The target is a four helix bundle protein from Pseudomonadota: MRNYRDLLAWQVSFELARLVYELTESFPKHELFGLSAQMRRAAVSIPSNLAEGAGRGGKKDFAHFVTMGRASLNELETQLLLAQALGYCELTDAMQQHIERLFALLNGLRNSLNAQRSTQNEHG

The starting antibody Fv, with each chain numbered sequentially: VH: QVQLVQSGAEVKKPGSSVKVSCKASGGTFKSYIAHWVRQAPGQGLEWIGRIMSLFGSTNYNQKFKGRATITADKSTSTAYMELSSLRSEDTAVYYCARYVYTLTEEKRYWGQGTLVTVSS VL: QIQLTQSPSSLSASVGDRVTITCSASSSVVLDYWYQQKPGKAPKAWIYYASKLESGVPSRFSGSGSGTDYTLTISSLQPEDFATYYCQQEMNLSATFGGGTKVEIK

Structure prediction before any mutation:
Amino acid sequence: MRNYRDLLAWQVSFELARLVYELTESFPKHELFGLSAQMRRAAVSIPSNLAEGAGRGGKKDFAHFVTMGRASLNELETQLLLAQALGYCELTDAMQQHIERLFALLNGLRNSLNAQRSTQNEHG
Amino acid sequence: QVQLVQSGAEVKKPGSSVKVSCKASGGTFKSYIAHWVRQAPGQGLEWIGRIMSLFGSTNYNQKFKGRATITADKSTSTAYMELSSLRSEDTAVYYCARYVYTLTEEKRYWGQGTLVTVSS
Amino acid sequence: QIQLTQSPSSLSASVGDRVTITCSASSSVVLDYWYQQKPGKAPKAWIYYASKLESGVPSRFSGSGSGTDYTLTISSLQPEDFATYYCQQEMNLSATFGGGTKVEIK
Repeated sequence: MRNYRDLLAWQVSFELARLVYELTESFPKHELFGLSAQMRRAAVSIPSNLAEGAGRGGKKDFAHFVTMGRASLNELETQLLLAQALGYCELTDAMQQHIERLFALLNGLRNSLNAQRSTQNEHG
Repeated sequence: QVQLVQSGAEVKKPGSSVKVSCKASGGTFKSYIAHWVRQAPGQGLEWIGRIMSLFGSTNYNQKFKGRATITADKSTSTAYMELSSLRSEDTAVYYCARYVYTLTEEKRYWGQGTLVTVSS
Repeated sequence: QIQLTQSPSSLSASVGDRVTITCSASSSVVLDYWYQQKPGKAPKAWIYYASKLESGVPSRFSGSGSGTDYTLTISSLQPEDFATYYCQQEMNLSATFGGGTKVEIK
């Protein structure tokens, strides 16, 4: 059983990565190894970190990988804003909604993992 | 433009099973997350579970785990919910809802509902 | 696991009144949706991500809140606003609805 595939954060981040590949297909060819590649790498990193963290078996390690995934989402959002400023794309309401939802899911997952650790320490 | 069309109303006896379908009309989506939600007469909305269509990954409300089975047929863009060991308290309108992820799509789609009546 | 408690469960108000509905979560969430549901109809998405209005929703509706406490406000109640309103959250392993608030027009 691959537990990470049951996480909504993984599912949404996987879909976001697919959308970033679709979006960057329209970028100028001179960005193929530049901004396009960087955005694709950042997008893929989000579900990849979640999958790796879930495989580590510890809540502290998992929370760390969730934080790394959130950092990759921050990077991707910055790159999307730059792409818009350069005129390569428009950041649509739909894409903004996908990003906001993914931030919420990553924050919620991290908070849940940290709360479980705090609860385990309360009796001490 | 896109509509979710659910299968028709059903009358069932206690102990039997029901399988409700939910098909997209006016478009086909490669990837979506389908939710099943029910509403008993005079009651609020109750989440049953969801499925990620691409990989078949599911999550269930623990209340229904063991009785509910959610599946998706990617080729027909149809999601299914089967509920077994029916009881009178399972009488409800069953809704499907879909979230789709595209560069431009923001909408959440709901089916029209399927009344399932469980009585002897 | 996460519970959403809506308050009040029902209310009656006059046309033109300001109406406020609350949704409290048992732990911190980001509220995904408020839904409007009229009798015999499927729910309609009304407000998403706590504060953003769906297309076609009148500007007299607003949403606010964060963490555990969220509100839906109707600034001047109209006859067509008679409905039941539900809050919803969706997190990594589950989704939850509030119990609903039925708004009746006097």

All structures and outcomes here are computed rather than measured, so real binding may differ.

## Heavy T104N with light N92F

Might heavy T104N with light N92F be expected to bind more poorly? Heavy T104 only grazes target A94, while light N92 rests against target L7 and hydrogen bonds to the backbone of L8, A9 and L105.

No; predicted binding is similar, and the starting design stays. Light F92 trades those contacts for packing against target L109 and S112, heavy N104 remains peripheral, and heavy E106 gains a salt bridge to target R101. The gains may offset the lost bonds, though neither substitution is tested alone.

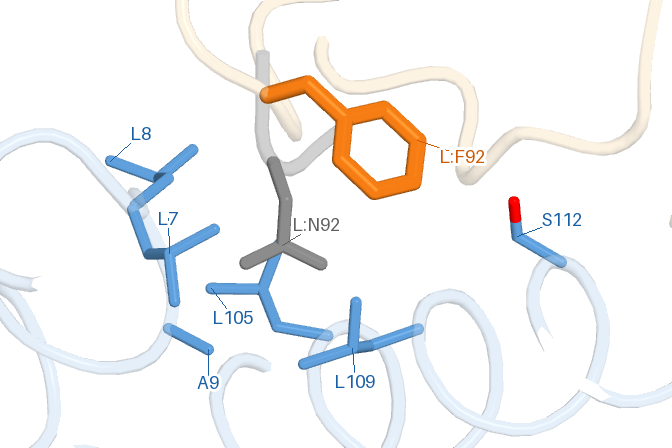
Light N92F, with the old side chain in gray, the new one in orange, and target L7, L8, A9, L105, L109 and S112 in blue. The close-ups each come from a single predicted structure, whose polar contacts are dashed; the discussion ignores those that don't recur across predictions.

## Heavy Y99E

How does heavy Y99E, which replaces a CDR-H3 ring lying against target R101, affect the bound state?

The modelled bound state is stabilised, and this becomes the best design so far. Heavy E99 forms a salt bridge with target R101, while light E90 loses its packing against target L8. A slimmer polar side chain probably suits this spot better than the ring, although the gain need not come from the charge.

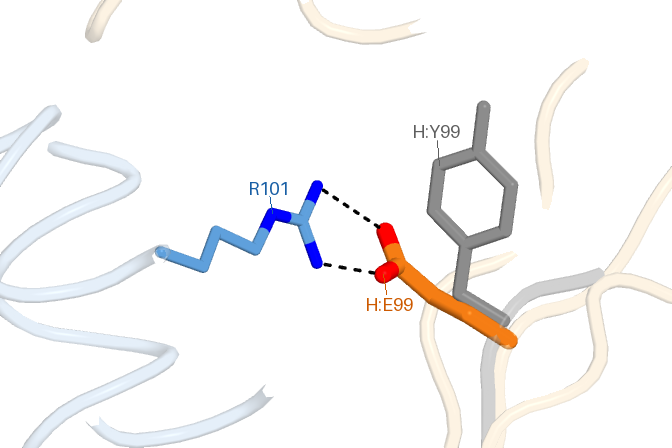
Heavy Y99E beside target R101.

## Heavy N59H

In which direction does heavy N59H push binding, given that this CDR-H2 asparagine hydrogen bonds to the backbone of target D6?

Downward, in the prediction, so asparagine stays. Histidine hardly reaches target D6, and heavy S57 loses its bond to the backbone of target R5, although heavy R50 picks one up with target D6. The larger ring seems unable to reproduce the amide's fit against the backbone.

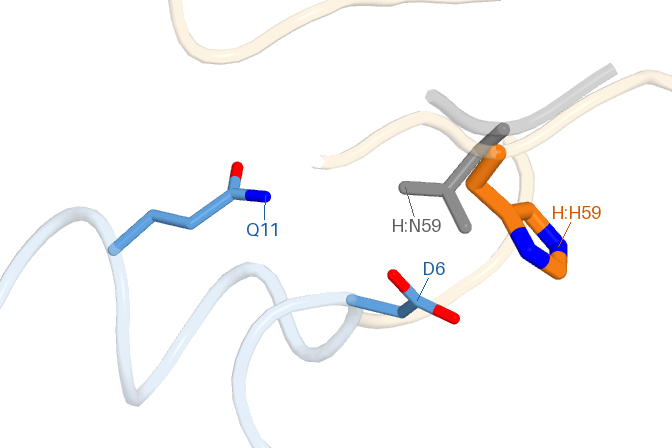
Heavy N59H with target D6 and Q11.

## Heavy T58A with heavy Y101T

Is heavy T58A with heavy Y101T bad news for binding? Heavy T58 merely brushes target D6, whereas heavy Y101 lies against target V12, E15 and H98 and hydrogen bonds to R101.

No, the predicted news is neutral, and neither is kept. Heavy T101 still meets target H98 and makes a backbone hydrogen bond to target R18, while heavy A58 stays marginal. Heavy E106 gains a bond to target H98 and heavy S57 loses its bond to target R5, so the changes may cancel.

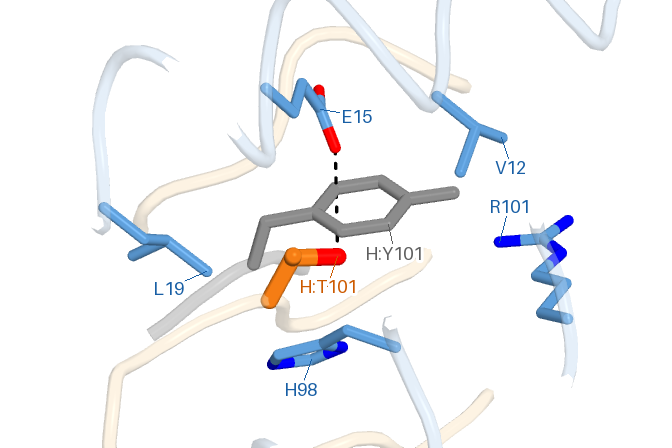
Heavy Y101T, from the double mutant, with target V12, E15, H98 and R101.

## Heavy Y101T alone

True or false: heavy Y101T by itself, removing the tyrosine that touches target V12, E15, H98 and R101, strengthens binding?

False; computed binding is essentially unchanged, and tyrosine stays. Threonine retains only the packing against target H98. The ring's other contacts apparently add little overall.

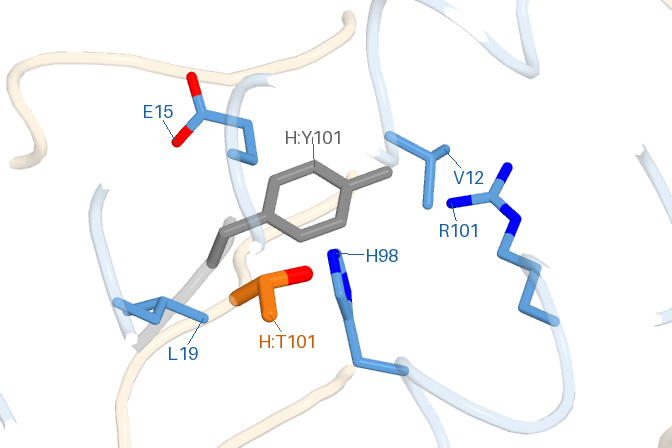
Heavy Y101T with target V12, E15, L19, H98 and R101.

## Heavy S57Y

Would heavy S57Y bind better or worse than the best design so far? The serine sits against target R5 and hydrogen bonds to its backbone.

Neither; it is predicted to bind about the same and is set aside. Tyrosine bonds to target R5 and lies against both R5 and W10, but light L93 loses its packing with target L7. There seems to be room for a ring here, without a net reward.

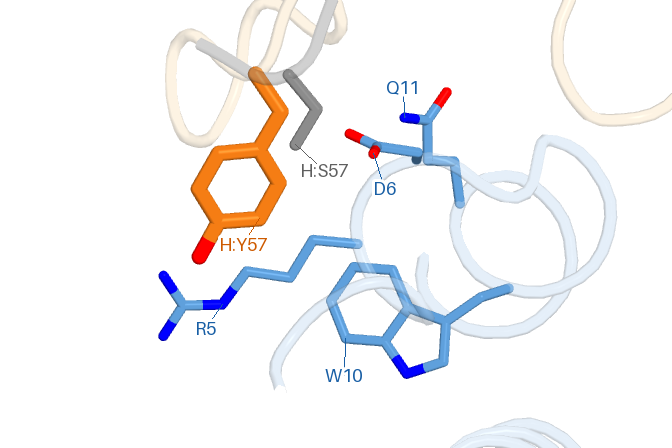
Heavy S57Y with target R5, D6, W10 and Q11.

## Heavy L103M

Might heavy L103M be expected to bind more poorly? This CDR-H3 leucine nestles among the target's helical residues L19, E22, L23 and M95, and makes a backbone hydrogen bond to target T92.

Yes, poorer binding is expected, so leucine stays. Methionine preserves all these contacts except the one with target E22. Branched leucine probably fills this largely hydrophobic patch more snugly than a flexible, unbranched chain.

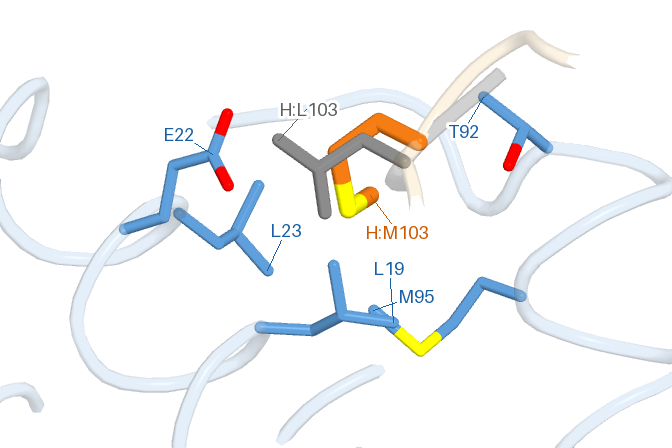
Heavy L103M among target L19, E22, L23, T92 and M95.

## Light N92R

How would you characterise the impact of light N92R on the bound state? The CDR-L3 asparagine touches target L7 and bonds to the backbone of L8, A9 and L105.

The modelled bound state is greatly destabilised, and the mutant is dropped. Arginine gives up those contacts, instead lying against target L109 and S112 and bonding to S112 and Q116. Heavy S57 also loses its bond to target R5, and light Y49 its packing with target Q97. Since the phenylalanine mutant tolerates losing the asparagine's bonds, the likely extra cost is a long, charged chain against a partly hydrophobic surface.

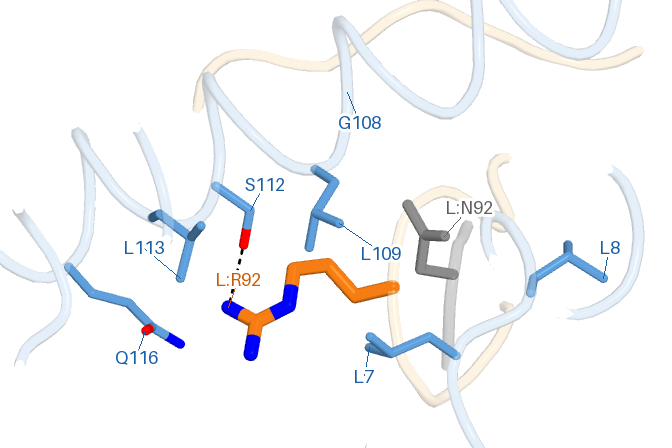
Light N92R with target L7, L8, L109, S112 and Q116.

## Heavy E99D

In which direction does heavy E99D, which shortens the side chain paired with target R101, push binding?

Nowhere; predicted binding stays put, and glutamate remains. Aspartate keeps the salt bridge, while heavy E106 gains hydrogen bonds to target H98 and heavy Y101 loses its packing with target E15. The exact reach of the acid appears unimportant.

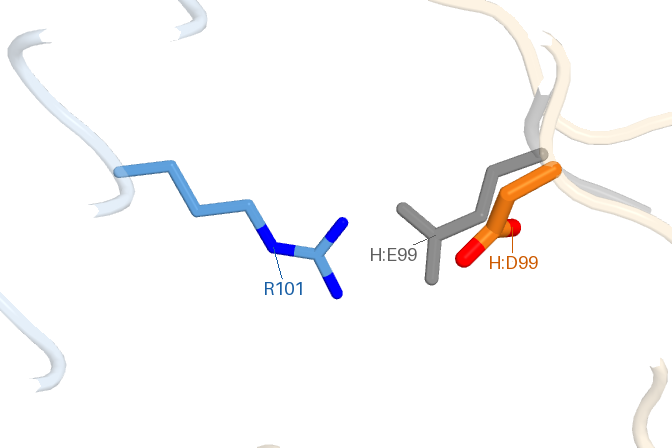
Heavy E99D beside target R101.

## Light N92S with light L93F

Is light N92S with light L93F bad news for binding? Light N92 touches target L7 and bonds to the backbone of L8, A9 and L105, while light L93 rests on target D6 and L7.

Yes, predicted binding suffers, and both are discarded. Light S92 keeps the contact with target L7 and the backbone-to-backbone bond with L8, but loses the other hydrogen bonds. Light F93 touches the same residues as leucine. Losing bonds without gaining new packing is a plausible cause, though the phenylalanine may share the blame.

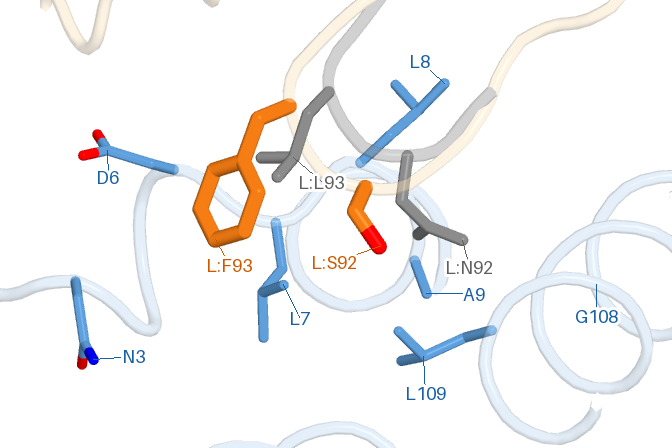
Light N92S and light L93F with target D6, L7, L8 and A9.

## Heavy N59Y with heavy T104L

True or false: heavy N59Y with heavy T104L strengthens binding? Heavy N59 bonds to the backbone of target D6, and heavy T104 just skims target A94.

False; computed binding gets weaker, so neither is kept. Heavy Y59 leans on target D6 without the bond, and heavy L104 still makes little contact. Among other shifts, heavy S57 loses its bond to target R5. The resemblance to heavy N59H points to the ring at position 59, although this pair cannot establish that.

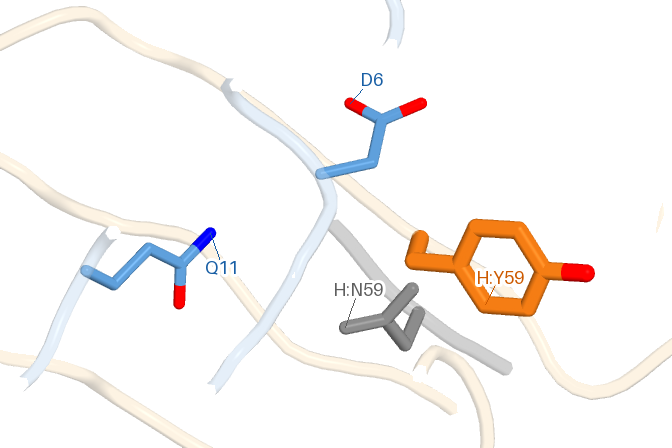
Heavy N59Y with target D6 and Q11.

## Heavy E99Q

Would heavy E99Q, which neutralises the acid in the salt bridge to target R101, bind better or worse than the best design so far?

Neither; the prediction is about the same, and glutamate stays. Glutamine has no lasting target contact, heavy Y101 loses its bond to target R101, and heavy E106 gains bonds to target H98. The salt bridge therefore looks dispensable, and heavy Y99E may owe its benefit largely to removing the tyrosine.

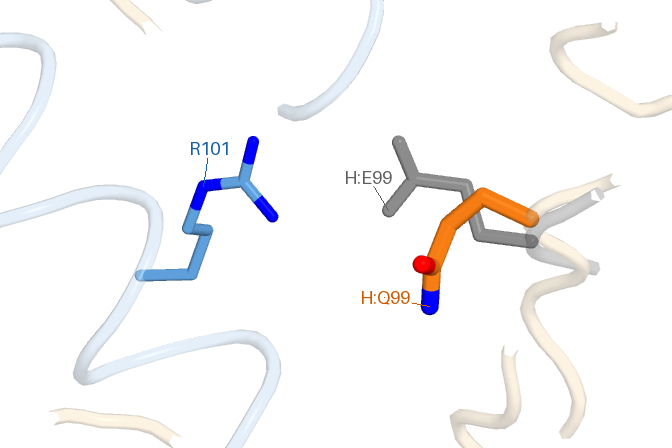
Heavy E99Q beside target R101.

## Heavy E106S with light M91D

Might heavy E106S with light M91D be expected to bind more poorly? Heavy E106 lies against target D93 and A94, close to the aspartate's negative charge, and light M91 has only a glancing contact with target L8.

No; it should bind better according to the prediction, and both substitutions enter the best design so far. Heavy S106 sits against target A94 and Q97 and hydrogen bonds to Q97, while light D91 only brushes target L8 and L105. Relief of charge repulsion and the new bond could explain the gain, but neither substitution can be credited alone.

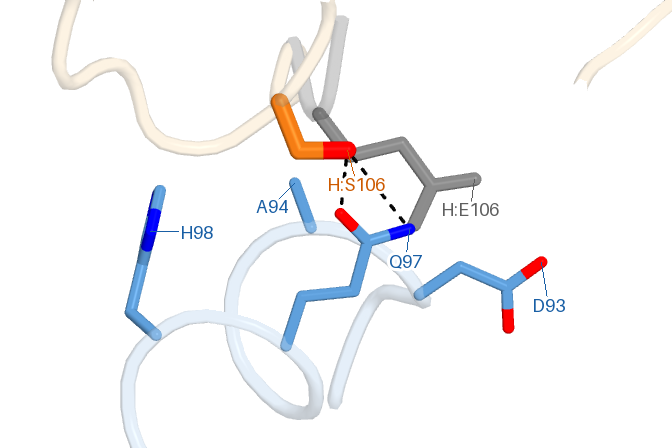
Heavy E106S with target D93, A94, Q97 and H98.

## Light N92D

What does light N92D do to the bound state? It puts an acid of similar shape in place of the amide that touches target L7 and bonds to the backbone of L8, A9 and L105.

The modelled bound state is destabilised, so asparagine stays. Aspartate keeps bonds to target L8 and A9 but not L105. Light L93 also slips off target D6 and L7, and heavy N59 loses its bond to target D6. A likely reason is that a carboxylate, unlike an amide, cannot donate a hydrogen bond to a backbone carbonyl.

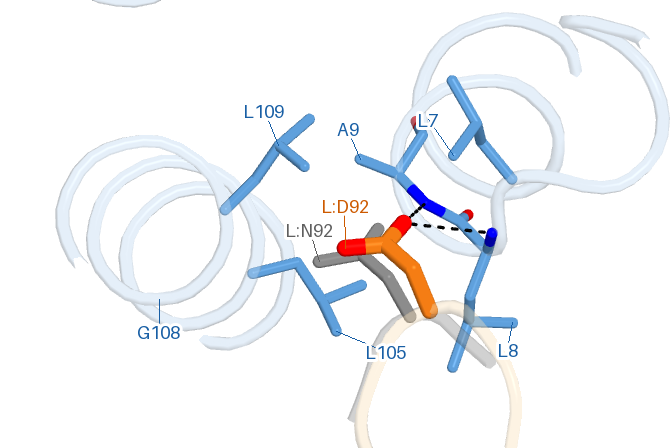
Light N92D with target L7, L8, A9 and L105.

## Heavy S57L with light L93V

In which direction do heavy S57L and light L93V push binding? The serine bonds to the backbone of target R5, and the leucine rests on target D6 and L7.

Nowhere; computed binding holds level, and the pair is set aside. Heavy L57 exchanges the bond for packing against target M1 and R5, while light V93 scarcely reaches target L7. Heavy M52 loses its packing with target W10, and light Y49 its bond to target Q97. The contacts do not clearly explain why these losses cost so little.

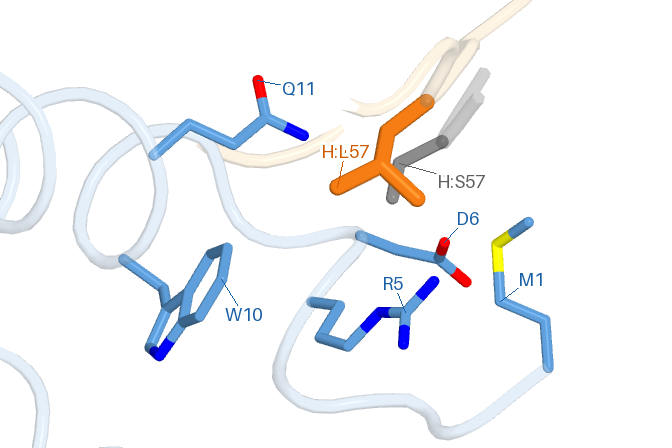
Heavy S57L with target M1, R5, D6 and W10.

## Heavy M52F

Is heavy M52F, at a CDR-H2 position that has been in contact with target W10 and Q11, bad news for binding?

No, good news: predicted binding rises, making this the best design so far. Phenylalanine keeps both contacts and extends to target E15. Its broad, rigid ring probably covers this helix face more fully than methionine does.

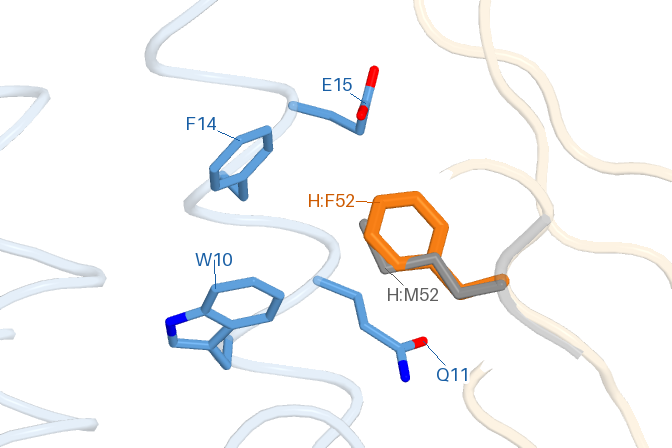
Heavy M52F with target W10, Q11, F14 and E15.

## Heavy Y101N

True or false: heavy Y101N, replacing the ring that lies against target V12, E15 and H98, strengthens binding?

False; predicted binding is essentially unchanged, and tyrosine stays. Like threonine, asparagine keeps only the packing with target H98, again suggesting that the ring is optional.

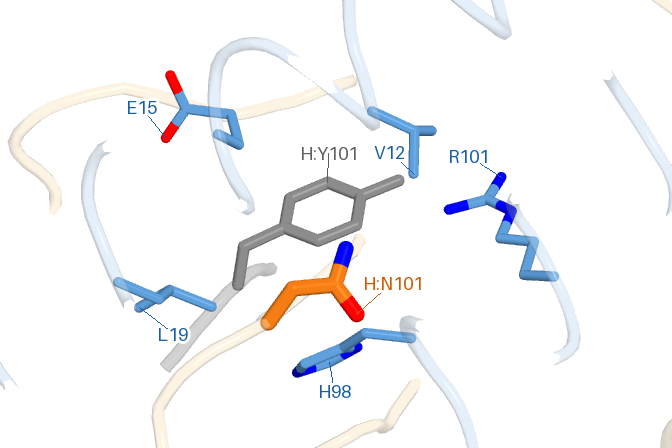
Heavy Y101N with target V12, E15, L19, H98 and R101.

## The overall best design

The best design carries heavy M52F, Y99E and E106S with light M91D. Its interface is modelled with confidence, and it is predicted to bind far better than the start.

Its sequence: VH: QVQLVQSGAEVKKPGSSVKVSCKASGGTFKSYIAHWVRQAPGQGLEWIGRIFSLFGSTNYNQKFKGRATITADKSTSTAYMELSSLRSEDTAVYYCAREVYTLTESKRYWGQGTLVTVSS VL: QIQLTQSPSSLSASVGDRVTITCSASSSVVLDYWYQQKPGKAPKAWIYYASKLESGVPSRFSGSGSGTDYTLTISSLQPEDFATYYCQQEDNLSATFGGGTKVEIK

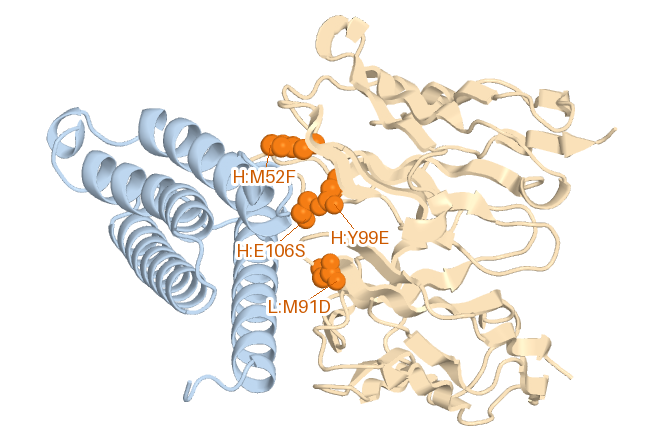
The whole final complex, with the target in pale blue, the binder in pale orange and the side chains that differ from the start as orange spheres.

## What does this target want from a binder?

The predictions favor well-fitted hydrophobic side chains against the helices: leucine at heavy 103 among target L19, E22, L23 and M95, and phenylalanine at heavy 52 over target W10, Q11 and E15. Methionine does less well at both. Heavy L54 and F55 cover neighbouring target F14, though neither is varied.

Along the target's backbone, they favor small amides. Light N92 bonds to target L8, A9 and L105, and aspartate and especially arginine are best avoided there. Asparagine also fares better than a ring at heavy 59, although its bond to target D6 is absent from the final model.

Beside target R101, they favor glutamate, aspartate or glutamine over tyrosine at heavy 99, with no clear need for charge. Near target D93 and Q97, they favor a small, neutral serine at heavy 106, tested only together with light D91. Heavy 57 and 101 tolerate quite different side chains, so extra contacts there need not mean stronger predicted binding.